# Designing a minibinder for a mycobacterial ATP-binding protein

The target is an ATP-binding protein from Mycobacterium.

Target sequence: MTAVSHSHTPTTSLRRVGLADPLTAAGLRHDLGYWLQRVVTPPISATRYADILCSVNEALANCAEHAYDKQPVPGAITLQATYDADRHTVRVCVADHGAWRPPVSDGDDLRGRGLALMQALADRCTVERHPEGTMICLDYDTSPD

Starting binder: SNEQRKRNRELIEKAVRAVLLQFGPLTREEAEKEVKEILKKIGRLEEQSEEDIKEITDRVMSQ

Predicted complex (target, then binder):
């Protein structure tokens, strides 16, 4: 009888939910930073770590602003992060439950300076809009050199 | 260092392309301003060469 499985580096994940306000966003960012330092191997460079936290902070701000604009009470923000050691990938998704809005031709905040910052710092940035909310996902390659 | 200068130049190019994608038609001065604002917000403006920002912005916009 064989009980030993072959090892694979398991996918490590983090999930946090909070209200869309600045204090909660700061807490989510701190939780992400702590998680990154504990699970990603080999350790991410200080520059890469700062870039991840900065781009995710921008995603959190965009979701919080979206939820505030049309609602008297802030909605929820969900932060979800995964680390795939085999693919050397960190993926961070930030979602809100704000109401869907038609596109605005005069330059949406999600398509403005904040989105440009996220695109400059992440290896991939995707935005998915649904009637029940918006999700921004950021991918980062953590390969050595 | 040579490696740091290369990484800095790559960041500038990504920022220029992202700014042009997100804001649409801009003058060179407007594009440089937006790129610098991004670099400032991420705390990396002071490590960048002003000449590199101008050169890379010009190069990307002339493509």
């Amino acid at each position: 009888m064989t009980a030993v499985s072959h090892s694979h580096t398991p996918t490590t994940s983090l999930r946090r939910v909070g209200l869309a306000d600045p204090l909660t966003a700061a807490g989510l960012r701190h939780d992400l930073g702590y998680w990154l330092q504990r699970v990603v191997t080999p350790p991410i460079s200080a520059t890469r770590y700062a870039d991840i936290l900065c781009s995710v902070n921008e995603a959190l701000a965009n979701c919080a602003e979206h939820a505030y604009d049309k609602q008297p009470v802030p909605g929820a923000i969900t932060l979800q992060a995964t680390y795939d050691a085999d693919r050397h990938t960190v993926r961070v998704c930030v979602a809100d439950h704000g109401a869907w809005r038609p596109p605005v031709s005069d330059g949406d905040d999600l398509r403005g300076r904040g989105l440009a910052l996220m695109q400059a710092l992440a290896d991939r940035c995707t935005v998915e809009r649904h009637p029940e909310g918006t999700m921004i996902c950021l991918d980062y390659d953590t390969s050595p050199d | 260092s040579n490696e740091q200068r290369k990484r800095n130049r790559e960041l500038i190019e990504k920022a220029v392309r992202a700014v042009l994608l997100q804001f649409g038609p801009l003058t060179r001065e407007e594009a440089e301003k937006e790129v610098k604002e991004i670099l400032k917000k991420i705390g990396r403006l002071e490590e960048q060469s002003e000449e590199d920002i101008k050169e890379i912005t010009d190069r990307v916009m002339s493509q």

All structures and binding effects here are computed rather than measured, and may be mistaken.

## Around the target's Leu117 and Arg113

Problem: The first trial puts lysine in place of the binder's Val19, which grazes target Ala116, and methionine in place of Ile42, which rests on target Cys54, Leu117 and Leu121. What happens?

Solution: Predicted binding is greatly reduced, and no reliable complex emerges. Either the added charge or the longer side chain at 42 could be responsible.

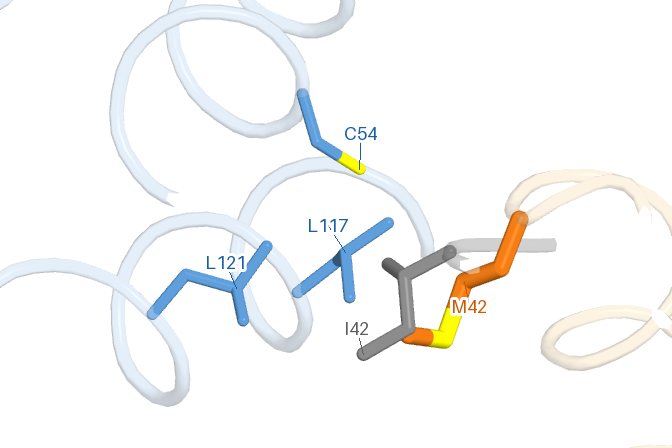
Methionine in place of Ile42 near target Cys54, Leu117 and Leu121, with the old side chain gray, the new one orange and target residues blue. The close-ups each come from a single predicted structure, whose polar contacts are dashed; the text follows the consensus of the predictions, so the two can differ.

Problem: Binder Lys41 forms a salt bridge with target Glu58 and leans on Leu117. How does the starting design fare with arginine in place of Lys41 and valine in place of Ile42?

Solution: It is predicted to bind better and becomes the current lead. Both positions keep their partners, and binder Lys14 gains a hydrogen bond to the backbone of target Ala122. These conservative edits preserve charge and nonpolar character, but neither can be credited alone.

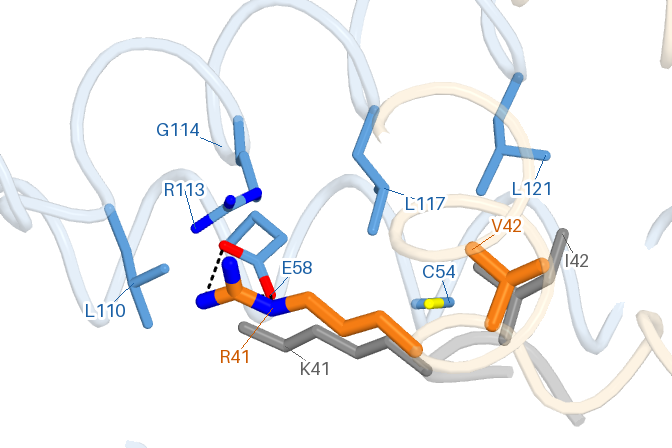
Arginine in place of Lys41 and valine in place of Ile42, near target Cys54, Glu58, Leu117 and Leu121.

Problem: Binder Arg7 and Glu34 form salt bridges with target Asp145 and Arg113, respectively. What follows from tyrosine in place of Arg7 and lysine in place of Glu34?

Solution: The pair is predicted to be very harmful, leaving the binder's placement uncertain. Neither salt bridge can survive, and Lys34 would probably repel target Arg113.

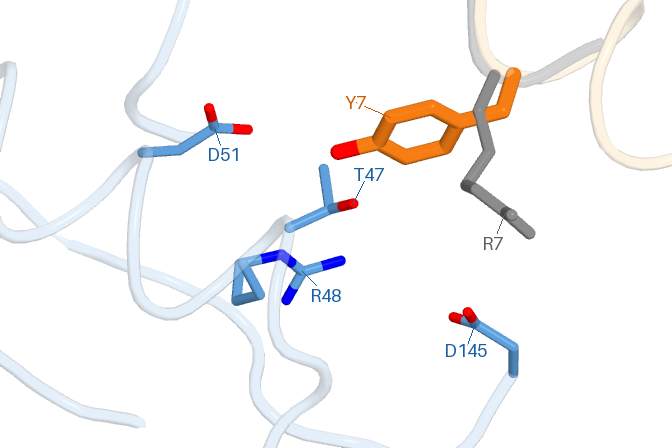
Tyrosine in place of Arg7, overlaid on the earlier pose near target Asp51 and Asp145.

## The binder's third and first helices

Problem: Ser49, in the binder's third helix, has no lasting contact with the target. What does alanine in place of Ser49 do?

Solution: The edit is expected to enhance affinity and joins the current lead. Ala49 makes no lasting contact either, and binder Val42 loses touch with target Cys54 and Leu117, so contacts do not explain the gain. Alanine favors helices and may steady the fold.

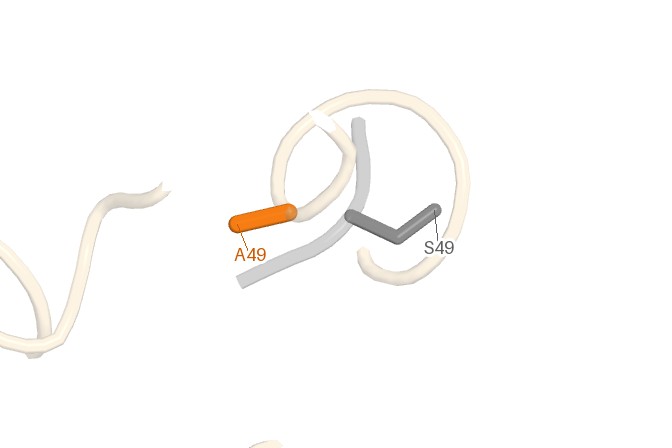
Alanine in place of Ser49, with no target residue close enough to show.

Problem: Binder Ala18 lies against target Ala116 and Gln119. What is the effect of glutamine in place of Ala18?

Solution: This is predicted to diminish binding sharply, and no dependable pose is found. The helices probably meet too closely here to admit a long polar side chain.

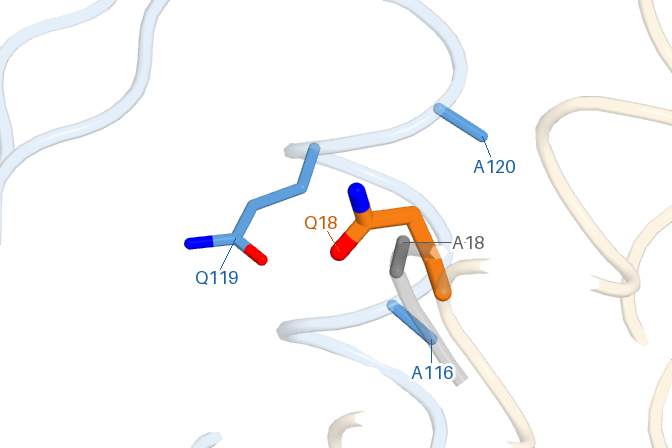
Glutamine in place of Ala18, near target Ala116, Gln119 and Ala120.

Problem: Binder Arg9 has no regular target partner, and Leu21 only brushes target Gln119. What about phenylalanine in place of Arg9 with lysine in place of Leu21?

Solution: Predicted binding is much reduced, with no convincing docked arrangement. The sparse original contacts offer little explanation, and the two effects cannot be separated.

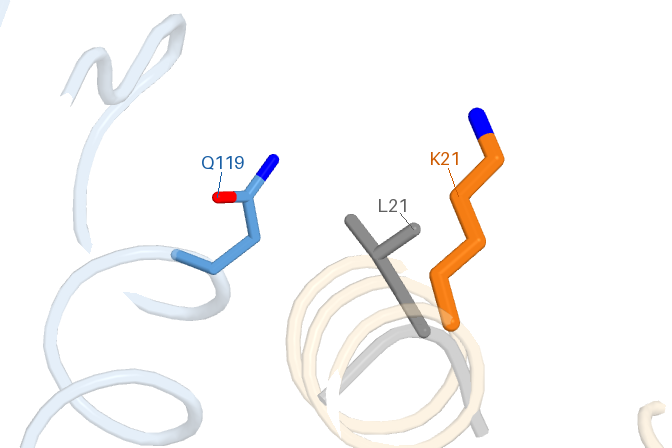
Lysine in place of Leu21, overlaid on the earlier pose near target Gln119.

Problem: Binder Lys14 touches target Ala120, hydrogen-bonds to the backbone of Ala120 and Ala122, and forms a salt bridge with Asp123. How does isoleucine in place of Lys14 fare?

Solution: The variant is predicted to bind far worse. It docks differently, with Ile14 against target Arg29, Leu53, Cys54 and Asn57. Isoleucine offers neither charge nor side-chain hydrogen bonds, which suggests that lysine's amino group helps position the binder.

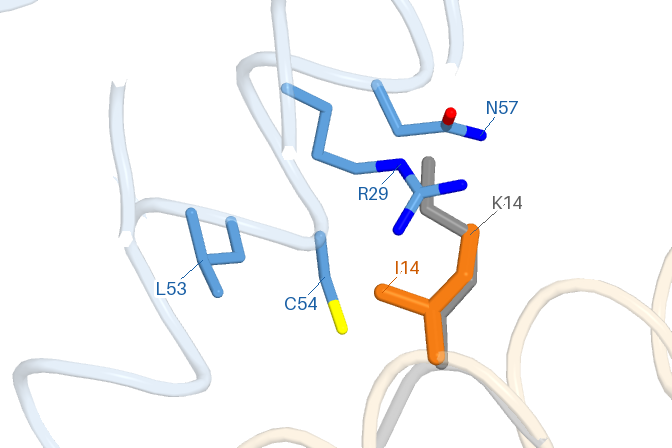
Isoleucine in place of Lys14 in an overlay of both designs, near target Arg29, Leu53, Cys54 and Asn57.

## Along the target helix from Gly112 to Leu121

Problem: The current lead reaches target Asp123 through Lys14, and target Glu58 and Leu117 through Arg41. What comes of arginine in place of Lys14 and glutamine in place of Arg41?

Solution: Together they are expected to reduce affinity greatly, and the complex cannot be modelled with confidence. Neutral glutamine cannot form the salt bridge to target Glu58, while arginine's broader tip may fit poorly at 14 despite keeping the charge.

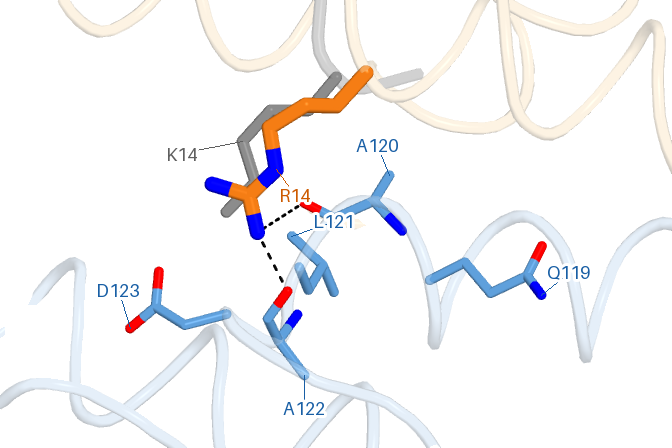
Arginine in place of Lys14, near target Ala120, Ala122 and Asp123.

Problem: Binder Val42 now rests on target Leu121. What results from tyrosine in place of Val42?

Solution: Tyrosine is predicted to be very harmful, with no settled binding position. Its ring is probably too bulky for a site that accommodates valine or isoleucine.

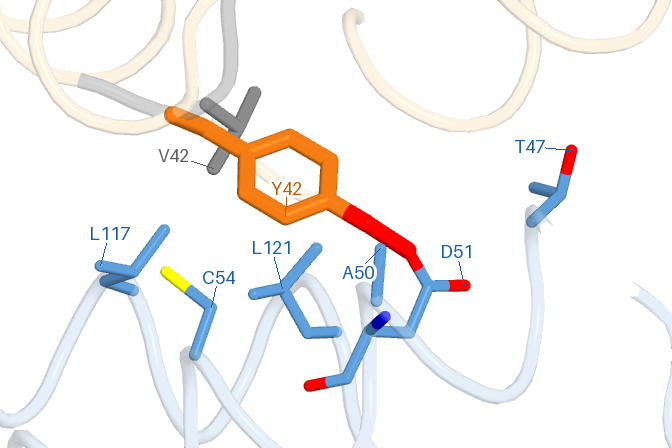
Tyrosine in place of Val42, near target Cys54, Leu117 and Leu121.

Problem: Binder Val19 skims target Ala116, while Glu34 lies against target Arg113 in a salt bridge. What happens with leucine in place of Val19 and glutamine in place of Glu34?

Solution: The design is predicted to bind much worse and finds no reliable pose. Glutamine keeps glutamate's shape but loses its charge, a plausible cause, although the larger leucine may also interfere.

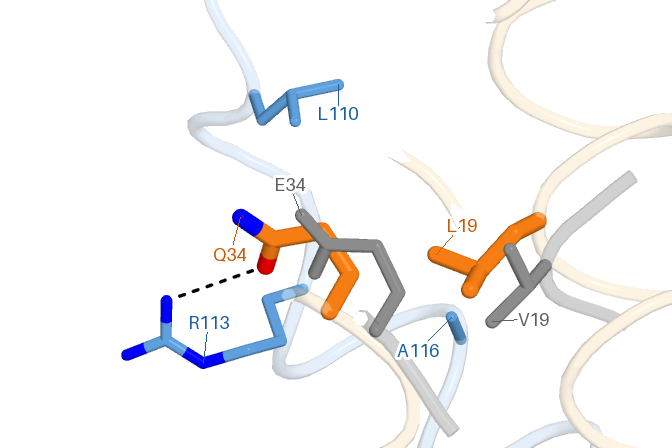
Leucine in place of Val19 and glutamine in place of Glu34, near target Arg113 and Ala116.

Problem: Binder Gln22 contacts target Leu115 and Ala116, and Glu34 still pairs with target Arg113. How do asparagine in place of Gln22 and aspartate in place of Glu34 perform?

Solution: They are predicted to diminish binding greatly. Asp34 keeps the salt bridge but no longer packs against target Arg113. Asn22 touches target Leu115 and hydrogen-bonds to Gln119 but loses Ala116, and binder Ala18 loses target Gln119. Polar pairing apparently does not make up for looser packing.

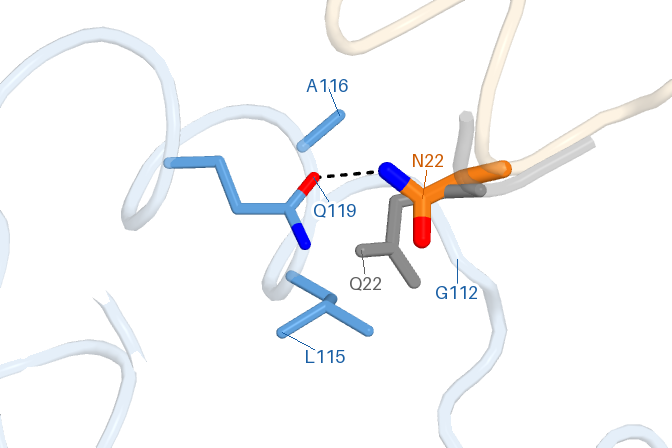
Asparagine in place of Gln22, near target Leu115, Ala116 and Gln119.

Problem: Binder Leu21 lightly touches target Gln119, and Gln22 lies on target Leu115 and Ala116. What do serine in place of Leu21 and valine in place of Gln22 bring?

Solution: Predicted binding is improved, and both edits enter the current lead. Ser21 stays at the fringe, while Val22 covers target Gly112, Leu115 and Ala116, and binder Ile38 gains target Ala120. Meanwhile, binder Arg7 loses its salt bridge to target Asp145, and binder Lys33 approaches the like-charged target Arg113. Snugger nonpolar packing may outweigh these costs, though neither edit is tested alone.

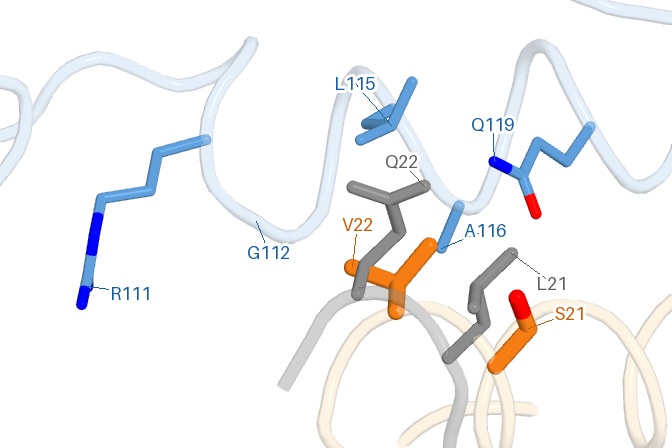
Serine in place of Leu21 and valine in place of Gln22, near target Gly112, Leu115, Ala116 and Gln119.

Problem: With binder Val22 seated on target Gly112, Leu115 and Ala116, what does tryptophan in place of Val22 do?

Solution: It is expected to reduce affinity substantially. Trp22 keeps target Leu115 and Ala116, reaches Val127 and hydrogen-bonds to Gln119, but leaves Gly112. Binder Ala18 and Ile38 both lose target Ala120, so the large ring may be prying the surfaces apart.

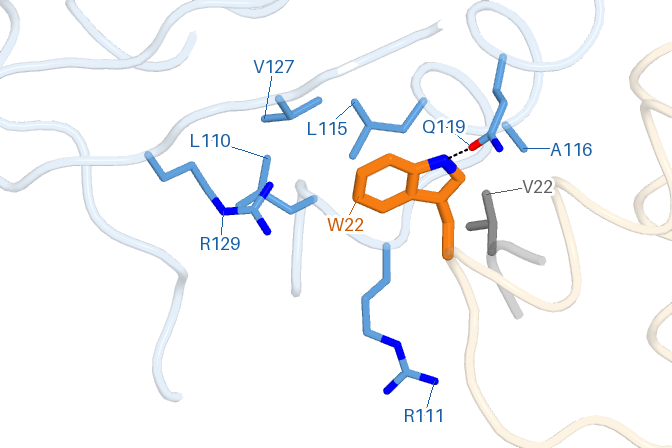
Tryptophan in place of Val22, near target Leu115, Ala116, Gln119 and Val127.

## Beside the target's Ala116 and Ala120

Problem: Binder Arg7 now lacks a steady partner, while Ala18 nestles against target Ala116, Gln119 and Ala120. What follows from isoleucine in place of Arg7 and glycine in place of Ala18?

Solution: This combination is predicted to be strongly harmful. Ile7 stays free of lasting contacts, and Gly18 only grazes target Ala116 and Gln119. Binder Val42 regains target Leu117, but binder Ile38 loses target Ala120. The likelier cause is glycine, which removes a well-placed methyl group and tends to weaken helices.

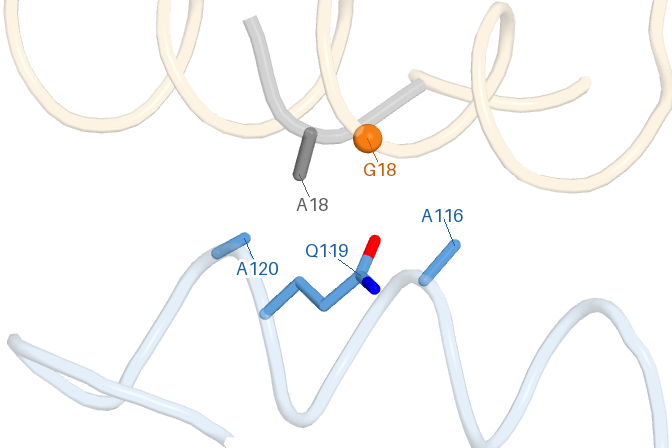
Glycine in place of Ala18, near target Ala116, Gln119 and Ala120.

Problem: Binder Val22 covers target Gly112, Leu115 and Ala116, and Ile38 covers target Ala116, Leu117 and Ala120. What about proline in place of Val22 and methionine in place of Ile38?

Solution: Predicted binding is greatly reduced, and no trustworthy pose remains. Proline may distort the binder's first helix, and flexible methionine may fit less closely than isoleucine.

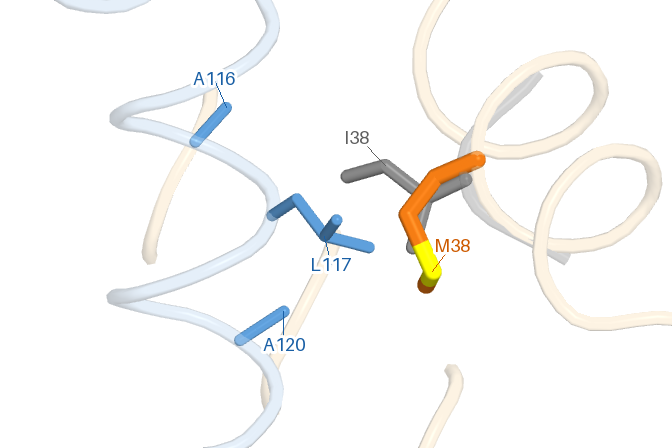
Methionine in place of Ile38, overlaid on the earlier pose near target Ala116, Leu117 and Ala120.

Problem: In the current lead, Lys14 touches target Ala120 and forms a salt bridge with Asp123. How does isoleucine in place of Lys14 fare in this setting?

Solution: Again the variant is predicted to bind far worse. The pose changes, this time bringing Ile14 against target Glu58 and Leu117, which supports an anchoring role for lysine.

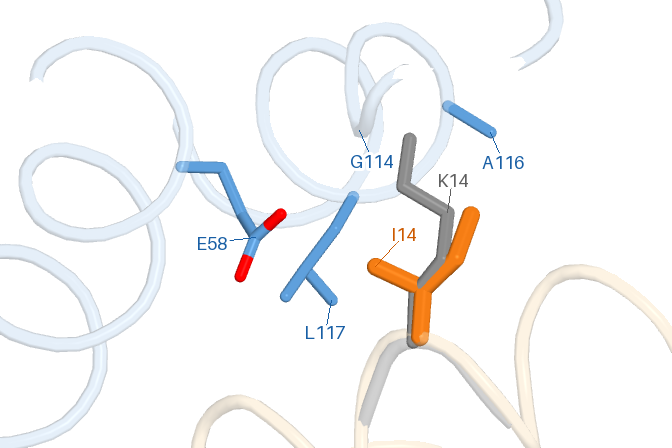
Isoleucine in place of Lys14 in an overlay of both designs, near target Glu58 and Leu117.

## What the target wants from a binder

The best design carries Ser21, Val22, Arg41, Val42 and Ala49. It is predicted to bind far better than the starting binder, with a confidently modelled interface.

Final binder: SNEQRKRNRELIEKAVRAVLSVFGPLTREEAEKEVKEILKRVGRLEEQAEEDIKEITDRVMSQ

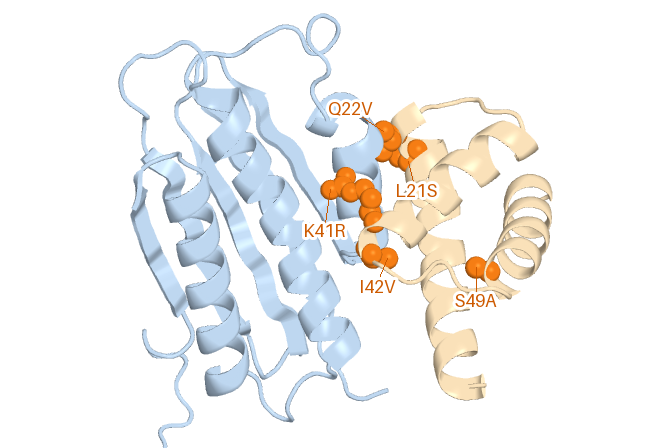
The final complex, with the target pale blue, the binder pale orange and the changed side chains as orange spheres.

The predictions favor close nonpolar packing along the target helix from Gly112 to Leu121. On the binder, that means alanine at 18, compact valine at 22 and 42, and isoleucine at 38. Binder Leu11 and Phe23 also contact this helix, though neither is varied. Away from the interface, alanine is preferred to serine at 49.

Around this core, the predictions favor complementary charges: binder Lys14 with target Asp123, binder Glu34 with target Arg113, and binder Arg41 with target Glu58. The untested binder Arg44 adds a salt bridge to target Asp51.

Single edits argue against glutamine at binder position 18, large aromatic rings at 22 or 42, and isoleucine at 14. Paired edits suggest, less firmly, avoiding glycine at 18, proline at 22, a neutral side chain at 41, and shortening, neutralizing or reversing the charge of Glu34.